Client: The target is a DUF1488 family protein from Sphingomonas.

Target sequence: MASSLVIDQNSLTDNDRERQVEFTAEIDGDDRDFAVKYAVLKELSGDEPEDDALELFERFSDEIVDVCAEAAMKKPSASLIVIDEGDLE

Starting minibinder: NIKIIIIYKIILIIIRLYKYLRFLRQQGFDSAEAQRAYARREIGRNPRAQRIYRQALIYRRQIRILRVRLNRALREQ

Structure prediction before any mutation:
Amino acid sequence: MASSLVIDQNSLTDNDRERQVEFTAEIDGDDRDFAVKYAVLKELSGDEPEDDALELFERFSDEIVDVCAEAAMKKPSASLIVIDEGDLE
Amino acid sequence: NIKIIIIYKIILIIIRLYKYLRFLRQQGFDSAEAQRAYARREIGRNPRAQRIYRQALIYRRQIRILRVRLNRALREQ
């Protein structure tokens, strides 16, 4: 069963240089850092992010939270969990 | 055209899965965020709610996978 994940909305940052959305989230009482690549937003939305990465992130936040929770279980010791399009399966 | 037929079938499956999620929502869960919040407070004490939540997770994952396949198919067309 995947753990619940709660995004710290104040930590959401669009990092256009690295082409990713960065944030901190709480999983079962622990804070973890995440980076969601733009490729994930592209696969979920069908369109490349163009100055709307945070909007796409929020639009698909339910799917992203599910994926991030799954990835965090697979990488319990990672200091930064990077989510790419391969994690959507 | 076989690609158009595949796209259409994916769309129909997605619609069917959303109908199942709507049915589960009527059982007490109306969004993924509400479902997660409820699980933290209540589902550990309510086996029926836990079963509904697990079933919603399965449907959400299936919809996500099919949406990605649909988007890829549309780009290749």

Consultant: All effects on binding are estimated from modelled structures, and none has been tested experimentally.

Client: What happens with p.Glu33His and p.Arg60His in the binder?

Consultant: Predicted affinity falls sharply. Binder Arg60 originally forms a salt bridge with target Asp66, while binder Glu33 only grazes target Asp62. Histidine, shorter and mostly uncharged, probably cannot replace that bridge, but this candidate has no reliable pose to show it.

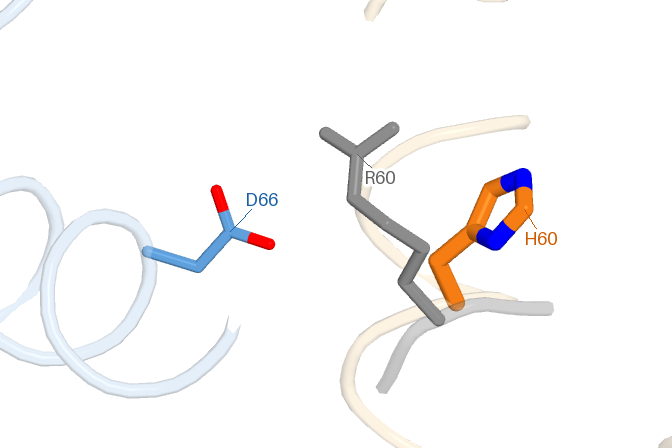
Binder p.Arg60His near target Asp66, with the old side chain gray, the new one orange and the target blue. Only one of the repeated predictions is pictured each time, with dashes for its possible hydrogen bonds; the description keeps to bonds found in a majority of the models.

Client: What about p.Arg64Gln with p.Arg72Lys?

Consultant: The modelled interface deteriorates severely. Binder Arg64 rests against target Val67 and Leu88, pairs with Glu70 and hydrogen-bonds to the Leu88 backbone. Binder Arg72 bridges to target Glu43 and Glu89. Glutamine's missing charge or lysine's shorter reach could matter, though the new placement is uncertain.

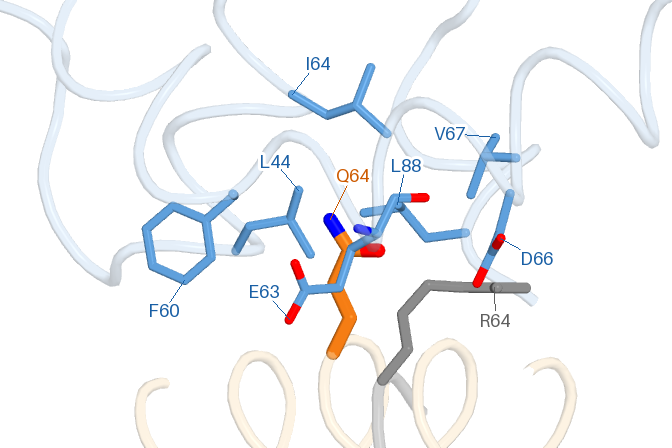
Binder p.Arg64Gln overlaid on the earlier pose, near target Leu44, Val67 and Leu88.

Client: And p.Arg16Thr with p.Arg54Glu?

Consultant: Predicted affinity increases, making this the running best. Binder position 16 has no lasting target contact before or after, and position 54 gives up a faint touch on target Met1. The contacts do not explain the gain.

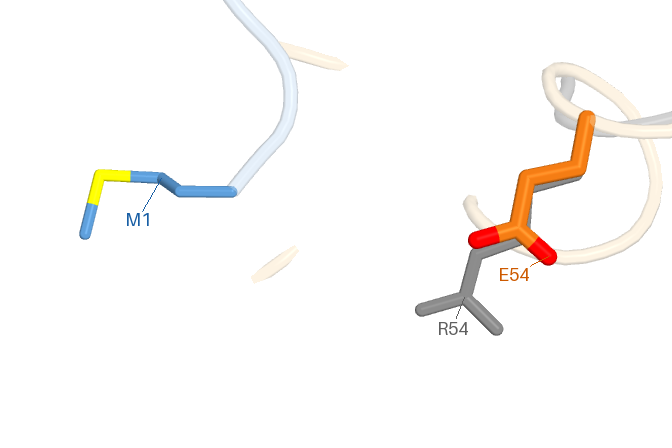
Binder p.Arg54Glu beside target Met1.

Client: On that background, what do p.Arg60Glu and p.Arg72Gln do?

Consultant: They are predicted to be strongly deleterious. The binder arginines pair with target Asp66 and Glu43, respectively. No dependable pose emerges, but glutamate would plausibly repel Asp66, and neutral glutamine cannot form a salt bridge.

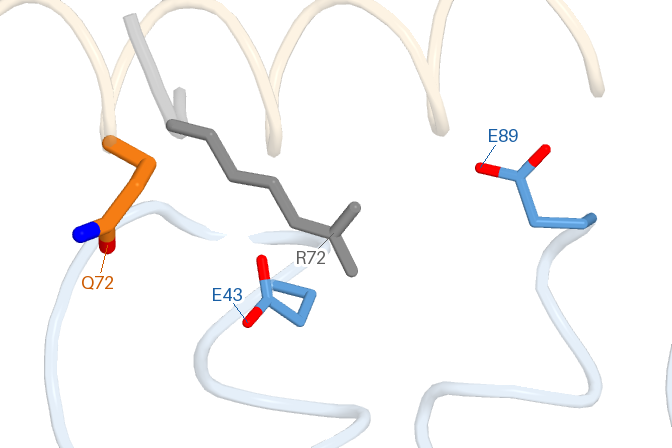
Binder p.Arg72Gln overlaid on the earlier pose, near target Glu43 and Glu89.

Client: How do p.Ala34Glu and p.Tyr53Asn fare?

Consultant: The modelled interface improves greatly, and both carry forward. Binder Tyr53 leans on target Ala2, which asparagine hardly reaches; binder position 34 stays out of steady contact. Elsewhere, binder Arg69 and Arg72 gain salt bridges to target Glu89, and Arg72 settles against target Glu43. Binder Ala32, Arg36 and Arg40 lose packing against target Asp62, Val65 and Ser4, respectively. This suggests a shift toward the binder's third helix, attributable to neither mutation alone.

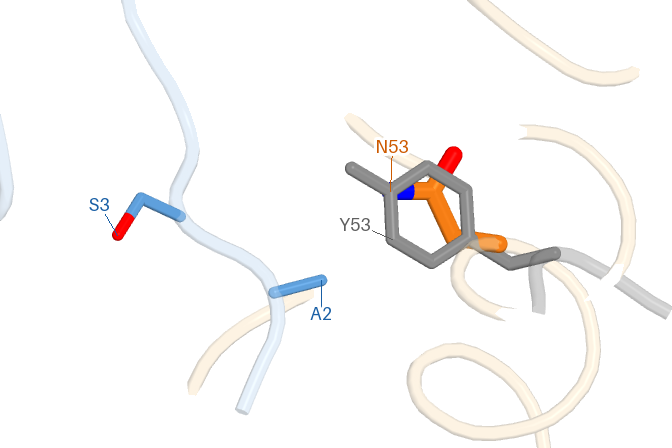
Binder p.Tyr53Asn beside target Ala2 and Ser3.

Client: What follows from p.Glu54Asn and p.Arg67Tyr?

Consultant: Predicted affinity decreases steeply. Binder Glu54 brushes target Met1, and binder Arg67 lies against target Leu44 and Phe60. A rigid ring may fit there less easily than a flexible chain, but without a trustworthy pose the cause remains open.

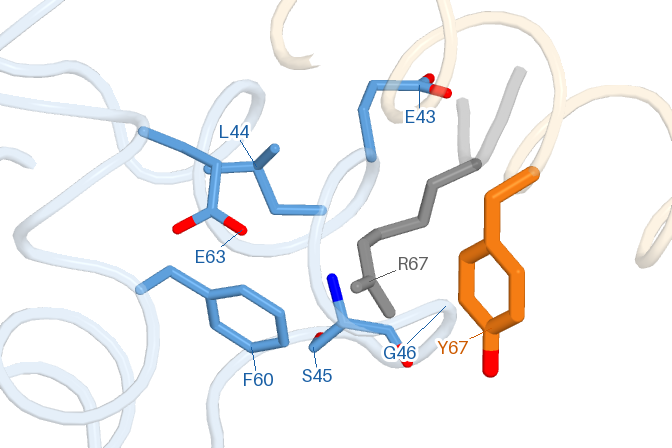
Binder p.Arg67Tyr overlaid on the earlier pose, near target Leu44, Phe60 and Glu63.

Client: Suppose the candidate carries p.Arg36His and p.Arg72Ala.

Consultant: Predicted affinity falls a long way. Binder Arg36 pairs with target Asp62, and binder Arg72 with target Glu43 and Glu89. The new arrangement is unresolved; removing positive charge opposite these carboxylates is a likely cause.

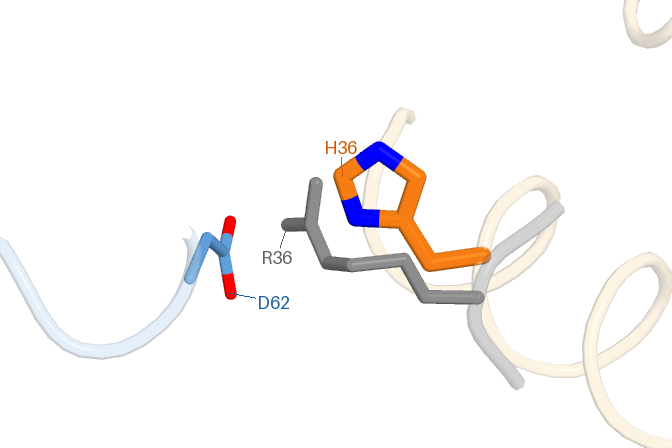
Binder p.Arg36His overlaid on the earlier pose, near target Asp62.

Client: What about p.Lys9Tyr and p.Ile43Ala?

Consultant: The pair is predicted to be beneficial and joins the running best. Neither residue at binder position 9 steadily contacts the target, and trimming loop residue 43 removes a marginal contact with target Ala2. Binder Glu33 also comes near the like-charged target Asp62, so the contacts leave the benefit unexplained.

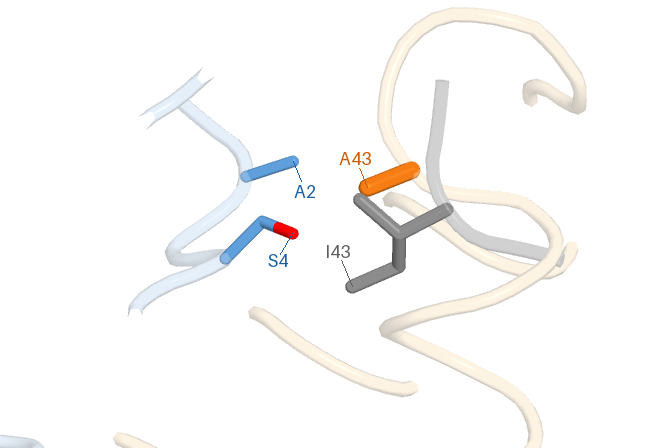
Binder p.Ile43Ala beside target Ala2 and Ser4.

Client: And p.Arg60Lys with p.Arg72Ile?

Consultant: The modelled interface deteriorates markedly. Binder Lys60 keeps the bridge to target Asp66, but binder Ile72 loses those to target Glu43 and Glu89, merely grazing Glu43. Binder Arg67 also leaves target Leu44. The lost charge at 72 seems the likeliest cause, although lysine may contribute.

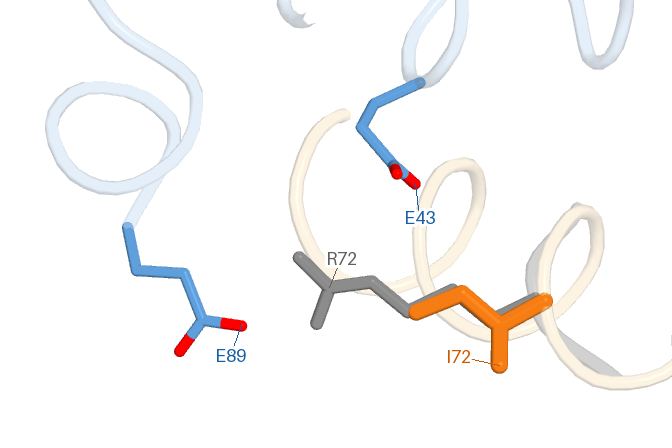
Binder p.Arg72Ile beside target Glu43 and Glu89.

Client: What do p.Arg40Met and p.Gly44Thr do?

Consultant: They are predicted to be neutral, so the running best stays. Binder Met40, like arginine, only skims target Ser4 and Val6, while binder position 44 still has no persistent contact. These peripheral sites appear tolerant.

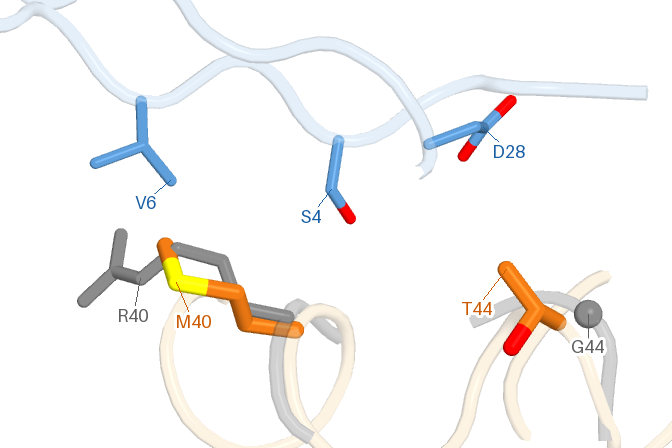
Binder p.Arg40Met and p.Gly44Thr with target Ser4, Val6 and Asp28.

Client: How about p.Glu54Asp and p.Val68Phe?

Consultant: Predicted affinity decreases greatly. Binder position 54 trades a hydrogen bond to target Met1's backbone for one to Ala2's, while resting on Met1. Binder Val68 sits against target Glu43 and Leu88; phenylalanine also reaches Glu89. Meanwhile, binder Arg61 switches from target Glu89's backbone to Glu70, and binder Arg67 leaves target Leu44 and Phe60. The larger ring may be displacing the helix.

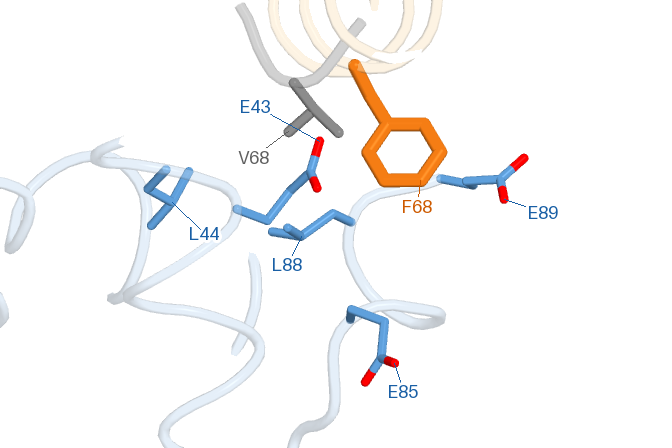
Binder p.Val68Phe beside target Glu43, Leu88 and Glu89.

Client: What comes of p.Arg64Glu with p.Arg72Asn?

Consultant: A large fall in predicted affinity. Binder Arg64 combines packing against target Leu44, Val67 and Leu88 with a bridge to Glu70, which glutamate would probably repel. Binder Asn72 offers no charge to target Glu43 and Glu89. The candidate cannot be placed with confidence.

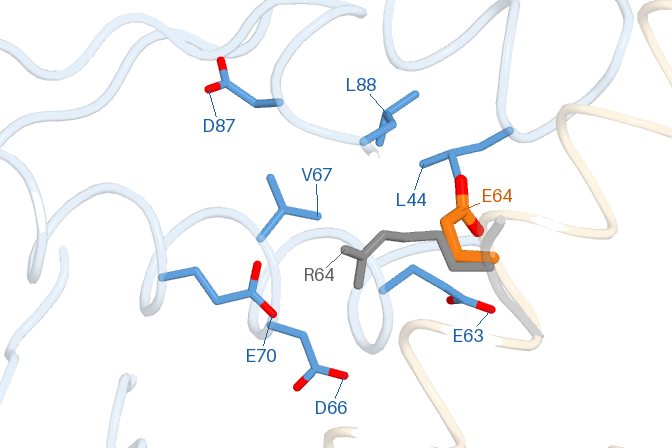
Binder p.Arg64Glu overlaid on the earlier pose, near target Val67, Glu70 and Leu88.

Client: And p.Arg36Tyr with p.Asn71Asp?

Consultant: Together they are predicted to be highly deleterious. Binder Asn71 hydrogen-bonds to the backbone of target Glu43 and Leu44 and touches Gly46. Aspartate lacks its donor amide, and tyrosine cannot reproduce binder Arg36's salt bridge to target Asp62. Either loss could matter, but the pose is doubtful.

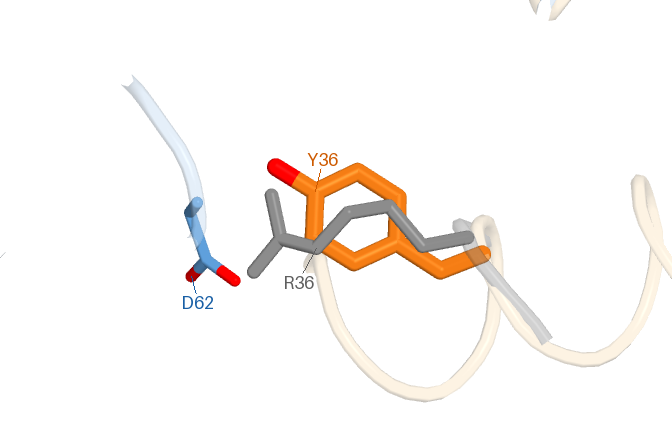
Binder p.Arg36Tyr overlaid on the earlier pose, near target Asp62.

Client: What happens with p.Leu57Asn and p.Arg67Ser?

Consultant: Predicted affinity is essentially unchanged, and neither is kept. Binder Leu57 rests on target Asp66, whereas asparagine only brushes it and Ala2. Binder Ser67 gives up arginine's packing against target Leu44 and Phe60 and its bridge to Glu63, while binder Glu54 gains contact with target Ala2. Apparently, some salt bridges are dispensable.

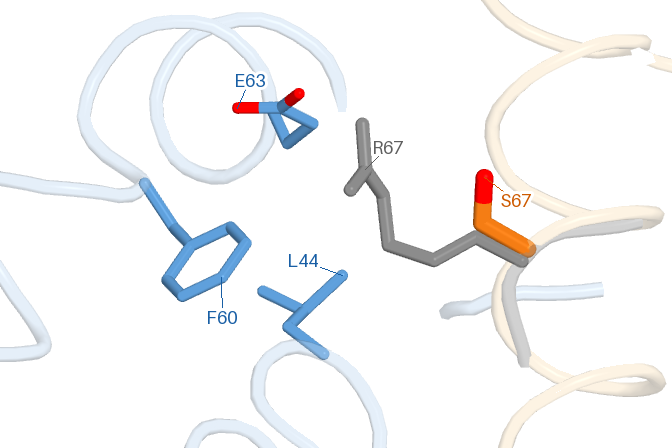
Binder p.Arg67Ser beside target Leu44, Phe60 and Glu63.

Client: How do p.Arg64Gln and p.Arg72Ala compare?

Consultant: The modelled interface deteriorates drastically. Glutamine could still hydrogen-bond, but neither replacement supplies the charge that the binder arginines present to target Glu70, Glu43 and Glu89. That may explain why no convincing pose appears.

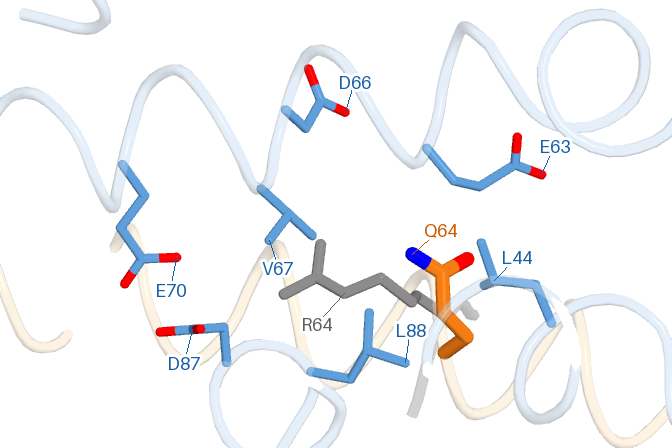
Binder p.Arg64Gln with target Leu44, Val67, Glu70 and Leu88.

Client: What about p.Ala43Ser and p.Arg60Leu?

Consultant: Predicted affinity falls heavily. Binder Ala43 has no regular partner, so suspicion rests on Leu60, which would put a hydrocarbon where arginine pairs with target Asp66. The new contacts are too uncertain to confirm this.

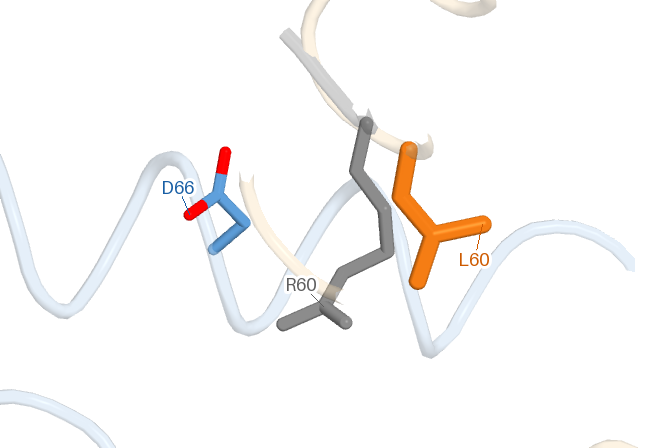
Binder p.Arg60Leu beside target Asp66.

Client: And p.Val68Tyr with p.Arg72Asn?

Consultant: This candidate is predicted to be strongly deleterious. Binder Tyr68 keeps contact with target Glu43 but exchanges Leu88 for Glu89, and binder Asn72 loses the bridges to those glutamates. Binder Arg61 again switches to target Glu70, and binder Arg67 loses its packing. The resemblance to phenylalanine suggests that bulk at 68 compounds the lost charge.

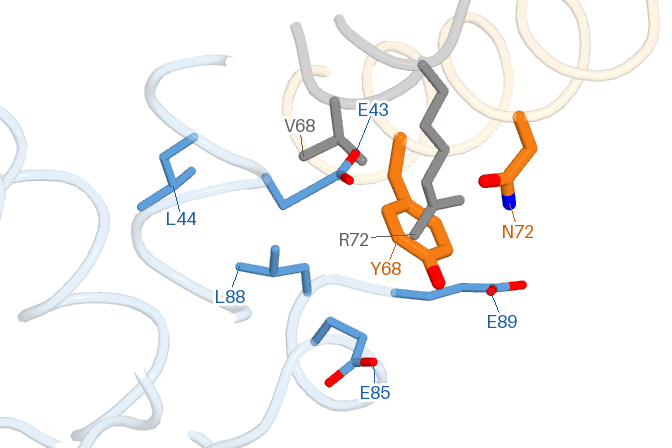
Binder p.Val68Tyr and p.Arg72Asn with target Glu43, Leu88 and Glu89.

Client: What do p.Arg36Tyr and p.Arg67Glu do?

Consultant: Predicted affinity decreases sharply. The binder arginines pair with target Asp62 and Glu63, respectively. Since serine is tolerated at 67, repulsion from Glu63 or the change at 36 seems a likelier cause than simply losing Arg67. There is no reliable pose to settle it.

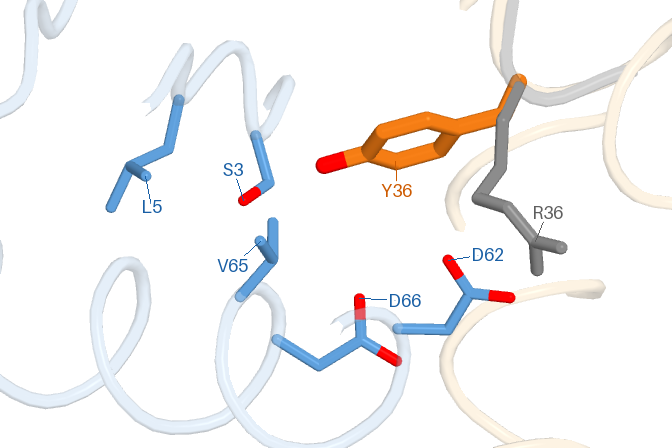
Binder p.Arg36Tyr overlaid on the earlier pose, near target Asp62, Val65 and Asp66.

Client: Which design is best overall?

Consultant: The one carrying p.Lys9Tyr, p.Arg16Thr, p.Ala34Glu, p.Ile43Ala, p.Tyr53Asn and p.Arg54Glu. Its interface is confidently modelled, and its predicted affinity is far above the starting design's.

Final sequence: NIKIIIIYYIILIIITLYKYLRFLRQQGFDSAEEQRAYARREAGRNPRAQRINEQALIYRRQIRILRVRLNRALREQ

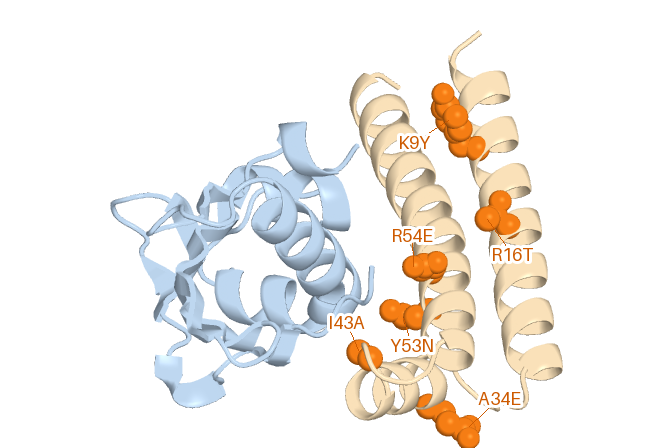
The final complex, with the target pale blue, the binder pale orange and side chains differing from the start as orange spheres.

Client: So what does this target want from a binder?

Consultant: The predictions favor an arginine-rich helix facing its acidic surface: binder Arg60 opposite target Asp66, Arg64 reaching target Glu70 across a hydrophobic patch, and Arg72 between target Glu43 and Glu89. Binder Arg61 and Arg69 also engage target Glu89, and Arg36, from the second helix, meets target Asp62. Binder position 68 appears to suit a compact hydrophobic residue such as valine, and 71 an amide that can bond to the target backbone.

They disfavor removing or reversing the charge at binder positions 36, 60, 64 and 72, aromatic rings at 68, and possibly tyrosine or glutamate at 67. The predicted gains come from mutations at the interface's edge or beyond it, with the central residues preserved. Because the mutations come in pairs, each single-position preference remains an inference.